Biochemist: The starting design is a 64-residue minibinder against a Cu-Zn superoxide dismutase from the PVC group of bacteria.

Target: MLKLQNKYLSFITIAFLSAQLAFTAESAVAEAKNVKSAKSVLHATKGNNVSGTVTFTAVEGGVHIVADLEGLTPGDHGFHIHEFGDCSAADGSSAGGHYNPTKKKHGGPDSPERHVGDFGNITADAEGKAHYDRVDHVIELNGVYSIVGHSVVIHAKADDLVSQPTGDSGARVACGVIEAE

Starting design: MLTPKEIATLQRFFAQALARYLIRAAEVEEKGLPMDDEVEAKLDYAAGEVERNLEQLERRLREQ

Here is the predicted structure of the unmutated complex.
Amino acid sequence: MLKLQNKYLSFITIAFLSAQLAFTAESAVAEAKNVKSAKSVLHATKGNNVSGTVTFTAVEGGVHIVADLEGLTPGDHGFHIHEFGDCSAADGSSAGGHYNPTKKKHGGPDSPERHVGDFGNITADAEGKAHYDRVDHVIELNGVYSIVGHSVVIHAKADDLVSQPTGDSGARVACGVIEAE
Amino acid sequence: MLTPKEIATLQRFFAQALARYLIRAAEVEEKGLPMDDEVEAKLDYAAGEVERNLEQLERRLREQ
Repeated sequence: MLKLQNKYLSFITIAFLSAQLAFTAESAVAEAKNVKSAKSVLHATKGNNVSGTVTFTAVEGGVHIVADLEGLTPGDHGFHIHEFGDCSAADGSSAGGHYNPTKKKHGGPDSPERHVGDFGNITADAEGKAHYDRVDHVIELNGVYSIVGHSVVIHAKADDLVSQPTGDSGARVACGVIEAE
Repeated sequence: MLTPKEIATLQRFFAQALARYLIRAAEVEEKGLPMDDEVEAKLDYAAGEVERNLEQLERRLREQ
């Protein structure tokens, strides 16, 4: 019959389970309304040695993104937000695809056509250390399109900024859930 | 296998998705916002996020 009927039955089931976890519900409401900063602690996927942090801070006109990573091969690595805040799969596959609530094409971070999660590349030096510092004008820490509860993924290859849907960035080498601070 | 912390994190993110939907739905009603394309697109997306997080949680729990 209708997919809508199954959708509503699923909501009722999870809403009931979430009510039994009342203490987590109170925290979830607070995190849904007034986030001023968020953090993602990155852990390496299987076979990799990448680690670091990404911080997101609300500022006038956008969100300040600061990332500090180590253990990368030298050069450019695709740097994106992915749909699920689930880094539990060994290869990072549990994070799903790029975070794209506005249903746009993949692009560079300054392109008017980009996924919400499209941050372009982070560049590692000869020692495998990378620093990224940018104010993004697309992402939000609050509201329906908030990045909180999604994931950061670092890729093995450079994002070419044009190939659909992923910029041909290759395998996932690090993943971290985005959590409010 | 998911750890207890990973299960709790997925449950918390489902609760966040539900809260965002309900907060936005309440805001639309309280402010009398017209159901134009922007209001409708955000409500549809928020409802979809609840469904996607539920499906992710159910799928990962079945994979235990």

How does it sit?

Structural biologist: These binders exist only on a computer, so every structure and outcome is a prediction. Helix 1 sets L10 against target D86, F13 against target G85, G149 and V177, and R20 against target S146. On helix 2, Y45 covers target P101, V144 and Y145, while R52, Q56 and R60 face the acidic loop around target E83, F84 and D86. Each design is compared with the best so far, the template.

Biochemist: What does E6→L + R12→L do?

Structural biologist: E6 grazes target S88, and R12 forms a salt bridge with target E179. This design scores far below the template. It cannot be placed reliably on the target, so no contacts explain the drop, and neither substitution can be singled out.

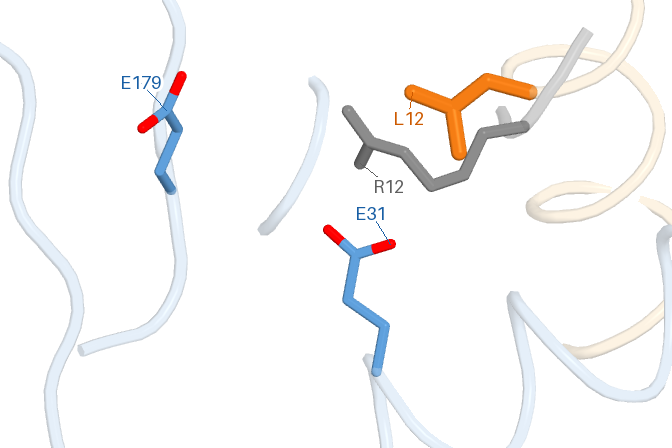
R12→L near target E31 and E179, with the old side chain gray, the new one orange and target residues blue. Only one of the repeated predictions is pictured each time, with dashes for its possible hydrogen bonds; the text counts only contacts that most of the models share.

Biochemist: And Q56→H?

Structural biologist: Q56 rests on target F84 and hydrogen-bonds to target D86 and the S94 backbone. Histidine scores far above it and enters the template. The ring lies against both target F84 and D86 and keeps the D86 hydrogen bond. That fit probably outweighs losing the backbone bond and the contact between binder R52 and target F84.

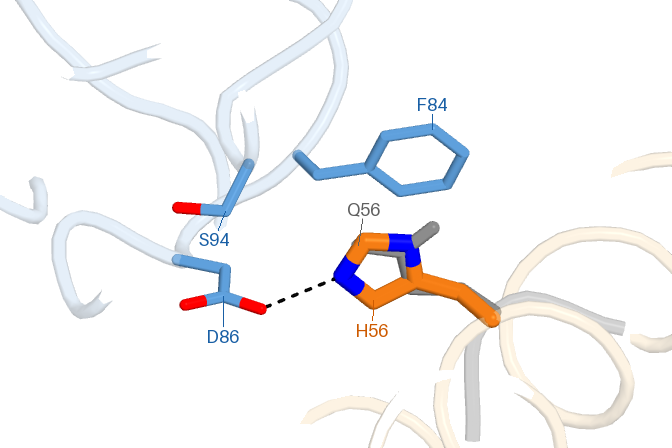
Q56→H beside target F84, D86 and S94.

Biochemist: What about R12→Y?

Structural biologist: In this template, R12 pairs with target E31 and E179. The substitution is predicted to be harmful. Tyrosine touches target A28 and hydrogen-bonds to target E31, but a neutral side chain presumably serves two carboxylates less well.

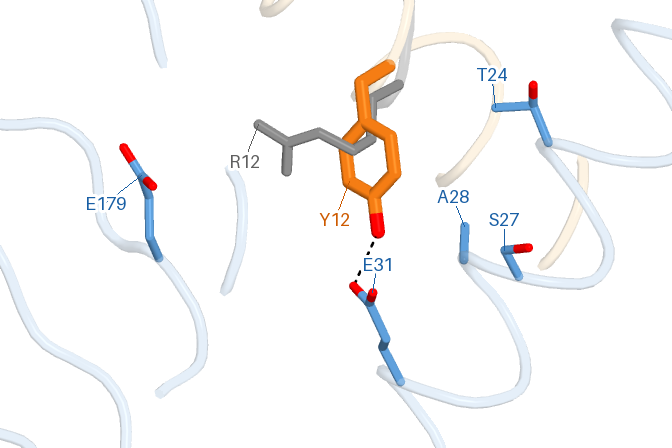
R12→Y with target T24, S27, A28, E31 and E179.

Biochemist: How does R60→K fare?

Structural biologist: R60 makes a salt bridge with target D86 and a hydrogen bond with target S88. Lysine scores far below the template. Both interactions survive, while binder E6 leaves target S88 and binder Q11 meets target Q20. The contacts hardly explain so large a drop, though arginine's broad guanidinium may offer better geometry.

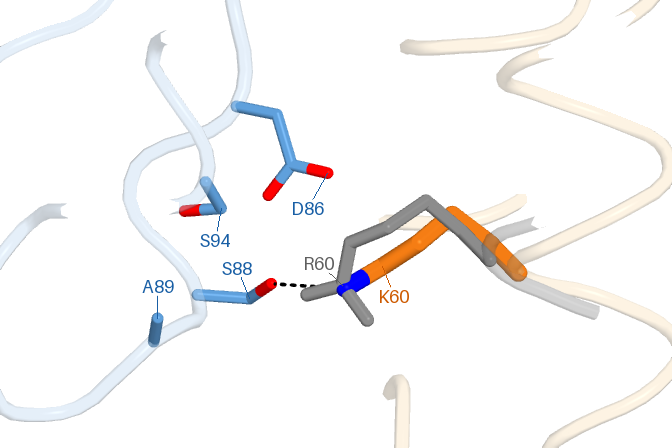
R60→K near target D86, S88, A89 and S94.

Biochemist: And R20→H?

Structural biologist: R20 hydrogen-bonds to target S146 and the V148 backbone. Replacing it is predicted to be very harmful. Histidine only brushes that surface, probably being too short to make those bonds. Binder R12 also loses target E31, and binder F13 loses target G85.

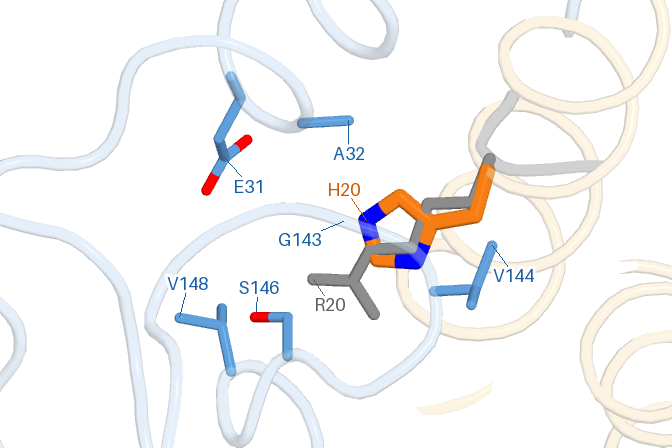
R20→H among target E31, A32, G143, V144, S146 and V148.

Biochemist: What happens with E49→H + H56→N?

Structural biologist: E49 sits near the similarly charged target E83, and H56 engages target F84 and D86. The pair scores far below the template. The binder shifts, H49 skims target E83 and H150, and N56 keeps only target F84. Losing the hold on target D86 may outweigh any relief of repulsion, but the effects are entangled.

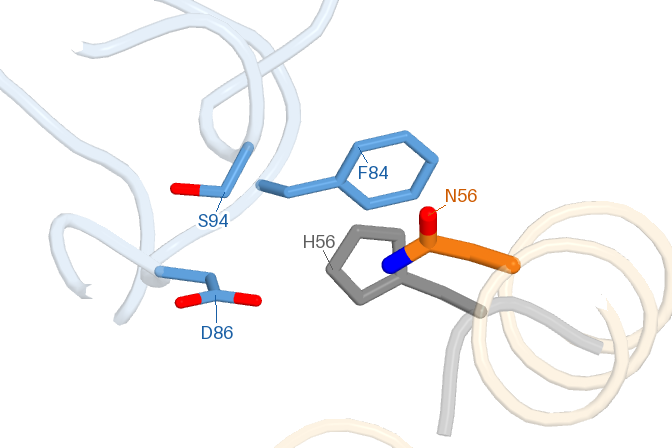
H56→N beside target F84, D86 and S94.

Biochemist: And F13→H + Y45→H?

Structural biologist: F13 lies on target G85, G149 and V177, and Y45 on target P101, V144 and Y145. This design scores above the template and replaces it. H13 gives up target V177 but hydrogen-bonds to the target G85 backbone. H45 keeps its neighbors and bonds to the target V144 backbone, while binder R52 regains target F84. Satisfying exposed backbone may help, though neither histidine can take the credit alone.

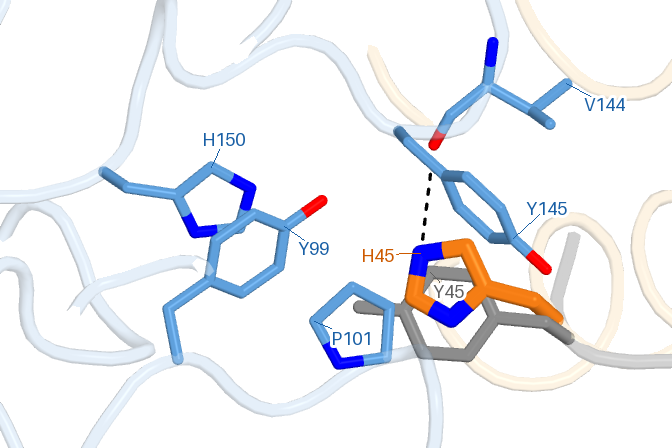
Y45→H with target Y99, P101, V144, Y145 and H150.

Biochemist: What about H13→G + H45→Y?

Structural biologist: The histidines make the backbone bonds just described. The design scores about level with the template, which stays. G13 has no lasting contact, and Y45 packs without the hydrogen bond. New contacts, including binder Q16 to the target V148 backbone, may compensate. Alternatively, the earlier gain may owe more to removing F13 than to either bond.

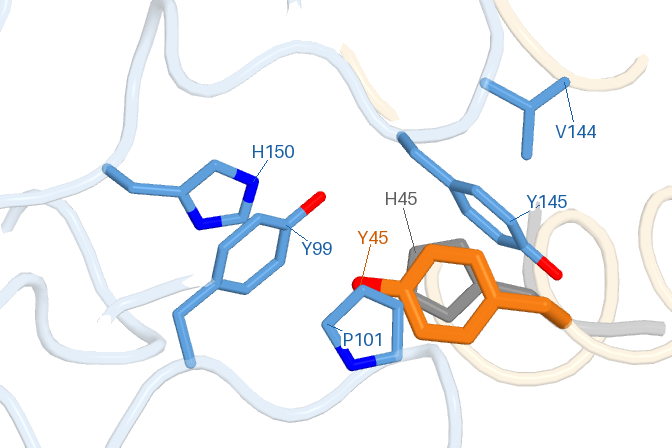
H45→Y with target Y99, P101, V144, Y145 and H150.

Biochemist: And H13→G + H56→Y?

Structural biologist: H13 contacts target G85 and G149, and H56 spans target F84 and D86. Together these substitutions are predicted to be very harmful. Glycine again has no steady partner, while tyrosine holds target D86 but loses F84. Since G13 is tolerated in the previous design, suspicion falls on Y56.

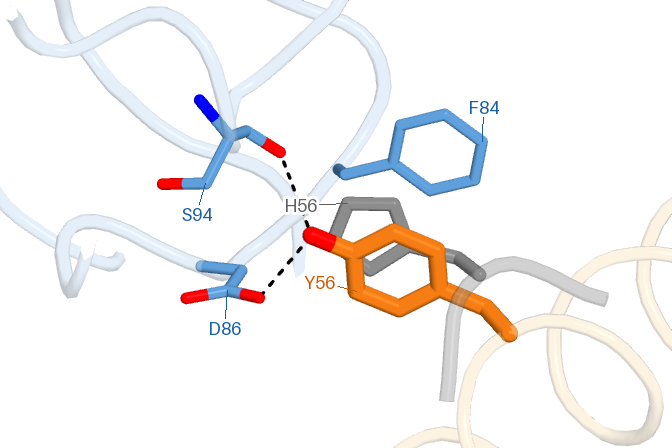
H56→Y beside target F84, D86 and S94.

Biochemist: How about E51→Q?

Structural biologist: E51, on helix 2, has no persistent target contact in the template. Glutamine is predicted to be harmless, without a gain, so E51 stays. Q51 finds no partner either, suggesting that this charge matters little.

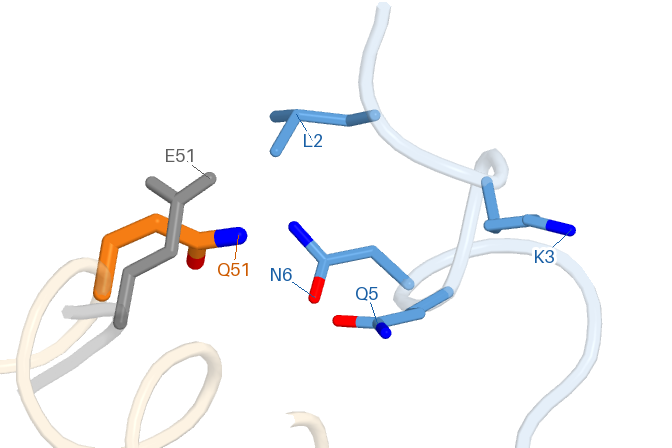
E51→Q with target L2, K3, Q5 and N6.

Biochemist: What does L10→K + D44→I do?

Structural biologist: L10 leans on target D86, while D44 makes no stable contact. The result scores far below the template. K10 adds a salt bridge to target D86 and I44 remains unengaged, so the contacts do not account for it. Lysine might crowd a carboxylate already served by binder H56 and R60.

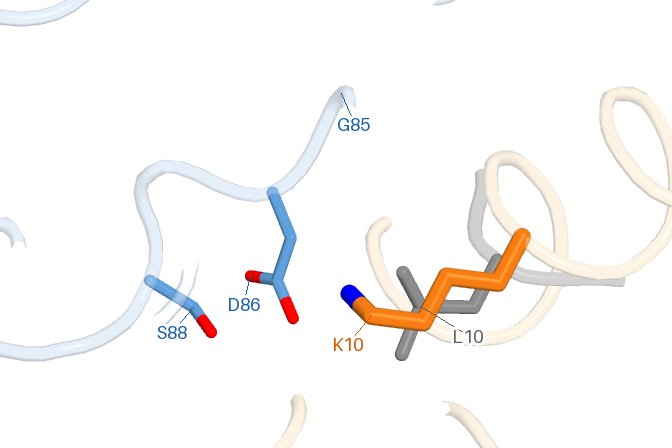
L10→K near target G85, D86 and S88.

Biochemist: And H56→I?

Structural biologist: H56 touches target F84 and D86, hydrogen-bonding to the latter. Isoleucine is predicted to be very harmful. It retains only packing against target D86, and the binder moves, with L10 leaving target D86 and H13 trading its bond to target G85 for one to target E179. A branched hydrocarbon apparently cannot replace the flat, polar ring.

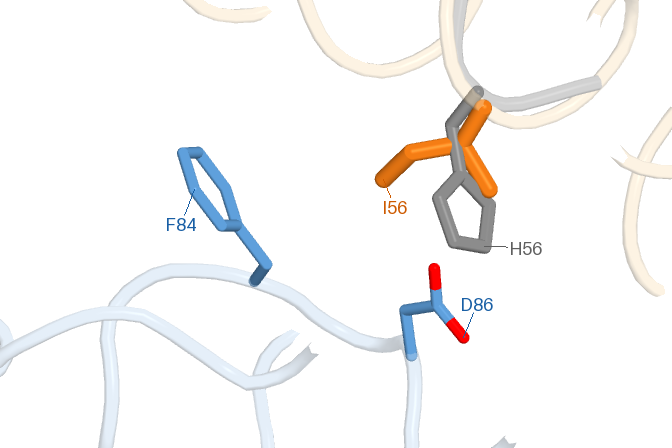
H56→I beside target F84 and D86, with the old binder laid onto the new pose.

Biochemist: What about R52→F?

Structural biologist: R52 lies against target F84. Phenylalanine scores far below it. The same contact persists, leaving the cause unclear, although a positive charge may suit this acidic loop better.

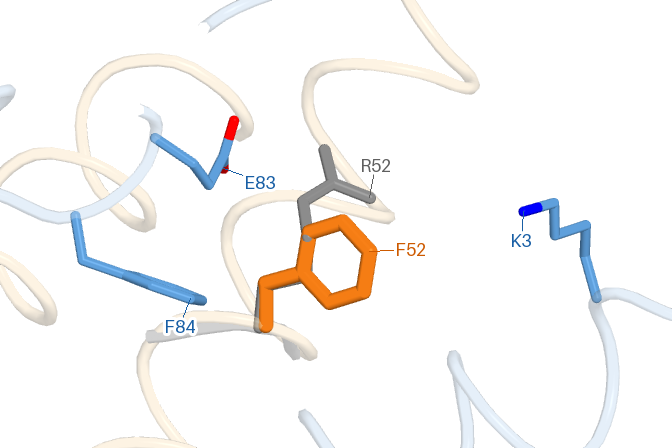
R52→F with target K3, E83 and F84.

Biochemist: And H56→Y by itself?

Structural biologist: H56 has its packing against target F84 and D86, plus the hydrogen bond. This design falls far below the template. Tyrosine bonds to target D86 but abandons F84, and binder E6 and L10 lose their contacts. The larger ring probably fits poorly, which could also account for its result alongside G13.

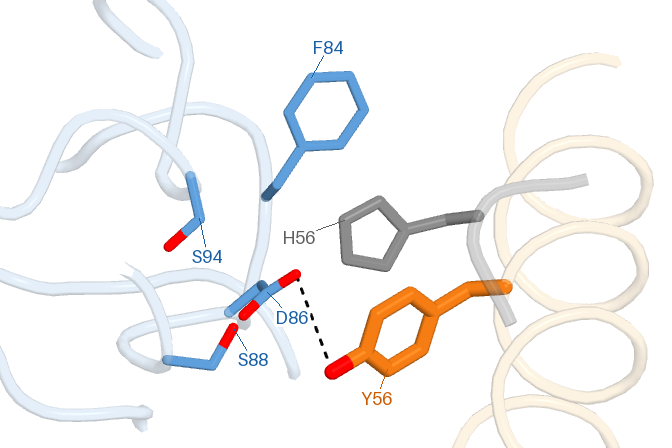
H56→Y near target F84, D86, S88 and S94.

Biochemist: How does E49→N + R60→S fare?

Structural biologist: E49 grazes target H150, while R60 bonds to target D86 and S88. The combination is predicted to be harmful. N49 keeps the same faint contact, but S60 scarcely reaches target D86. Losing arginine's bonds is the likelier cause, though this design does not isolate it.

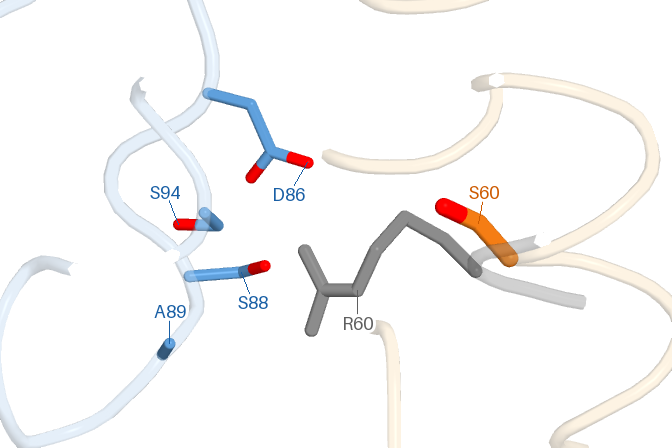
R60→S near target D86, S88, A89 and S94.

Biochemist: And R24→F + D44→L?

Structural biologist: R24, on helix 1, rests on target V144, and D44, on helix 2, has no steady partner. The pair is predicted to be helpful and joins the template. F24 also rests on target V144, and L44 stays off the target. Phenylalanine may suit the nonpolar valine, or leucine may stabilize the helix better than aspartate; their contributions cannot be separated.

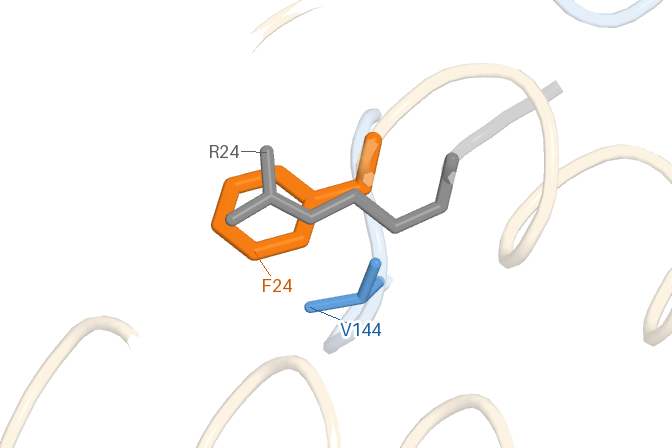
R24→F beside target V144.

Biochemist: What about H56→L + L61→I?

Structural biologist: H56 still spans target F84 and D86, while L61 has no regular contact. This design scores far below the template. L56 loses target F84 and the hydrogen bond, I61 gains nothing, and the binder shifts. The resemblance to H56→I points toward position 56.

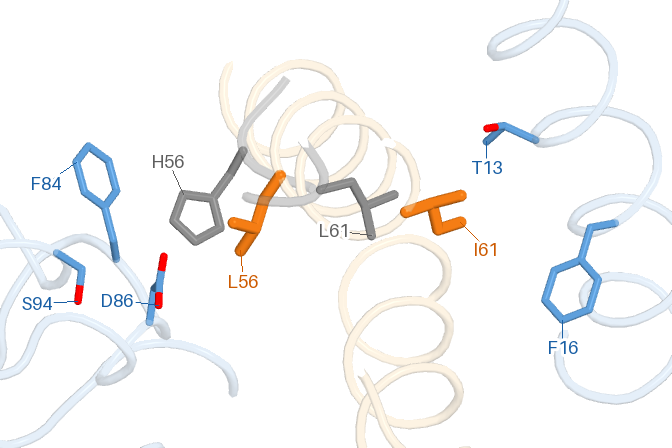
H56→L + L61→I with target T13, F16, F84, D86 and S94.

Biochemist: Which design is best overall?

Structural biologist: The one carrying F13→H + R24→F + D44→L + Y45→H + Q56→H. It scores far above the start, and its interface is modelled with confidence.

Its sequence: MLTPKEIATLQRHFAQALARYLIFAAEVEEKGLPMDDEVEAKLLHAAGEVERNLEHLERRLREQ

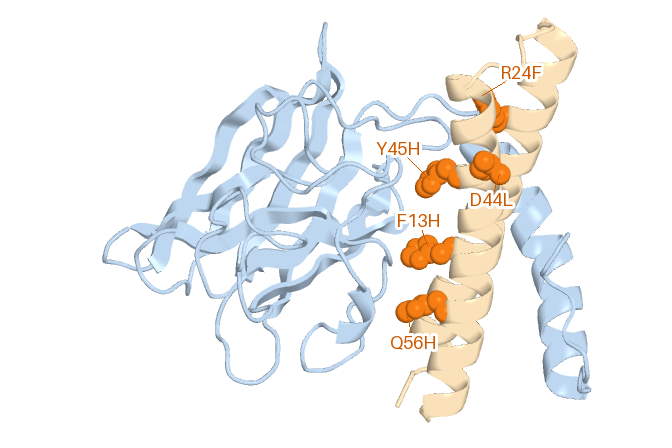
The final complex, with the target pale blue, the binder pale orange and side chains that differ from the start as orange spheres.

Biochemist: So what does this target want from a binder?

Structural biologist: The predictions favor histidine at binder position 56, the only residue tried there that packs against both target F84 and D86 while hydrogen-bonding to D86. They favor arginines at 52 and 60 along that acidic loop, and at 20, reaching target E31, S146 and the V148 backbone. Arginine is also preferred to tyrosine at 12.

Support is less direct for H13 on target G85, for H45 and F24 around target V144, and for L44 off the interface, because these arrive in pairs. Positions 13, 45 and 51 show some latitude.

The predictions argue against amide, aliphatic or larger aromatic side chains at 56, histidine at 20, phenylalanine at 52, and even lysine at 60. Leucine is the safer choice at 10, where an added salt bridge is no guarantee of better predicted binding.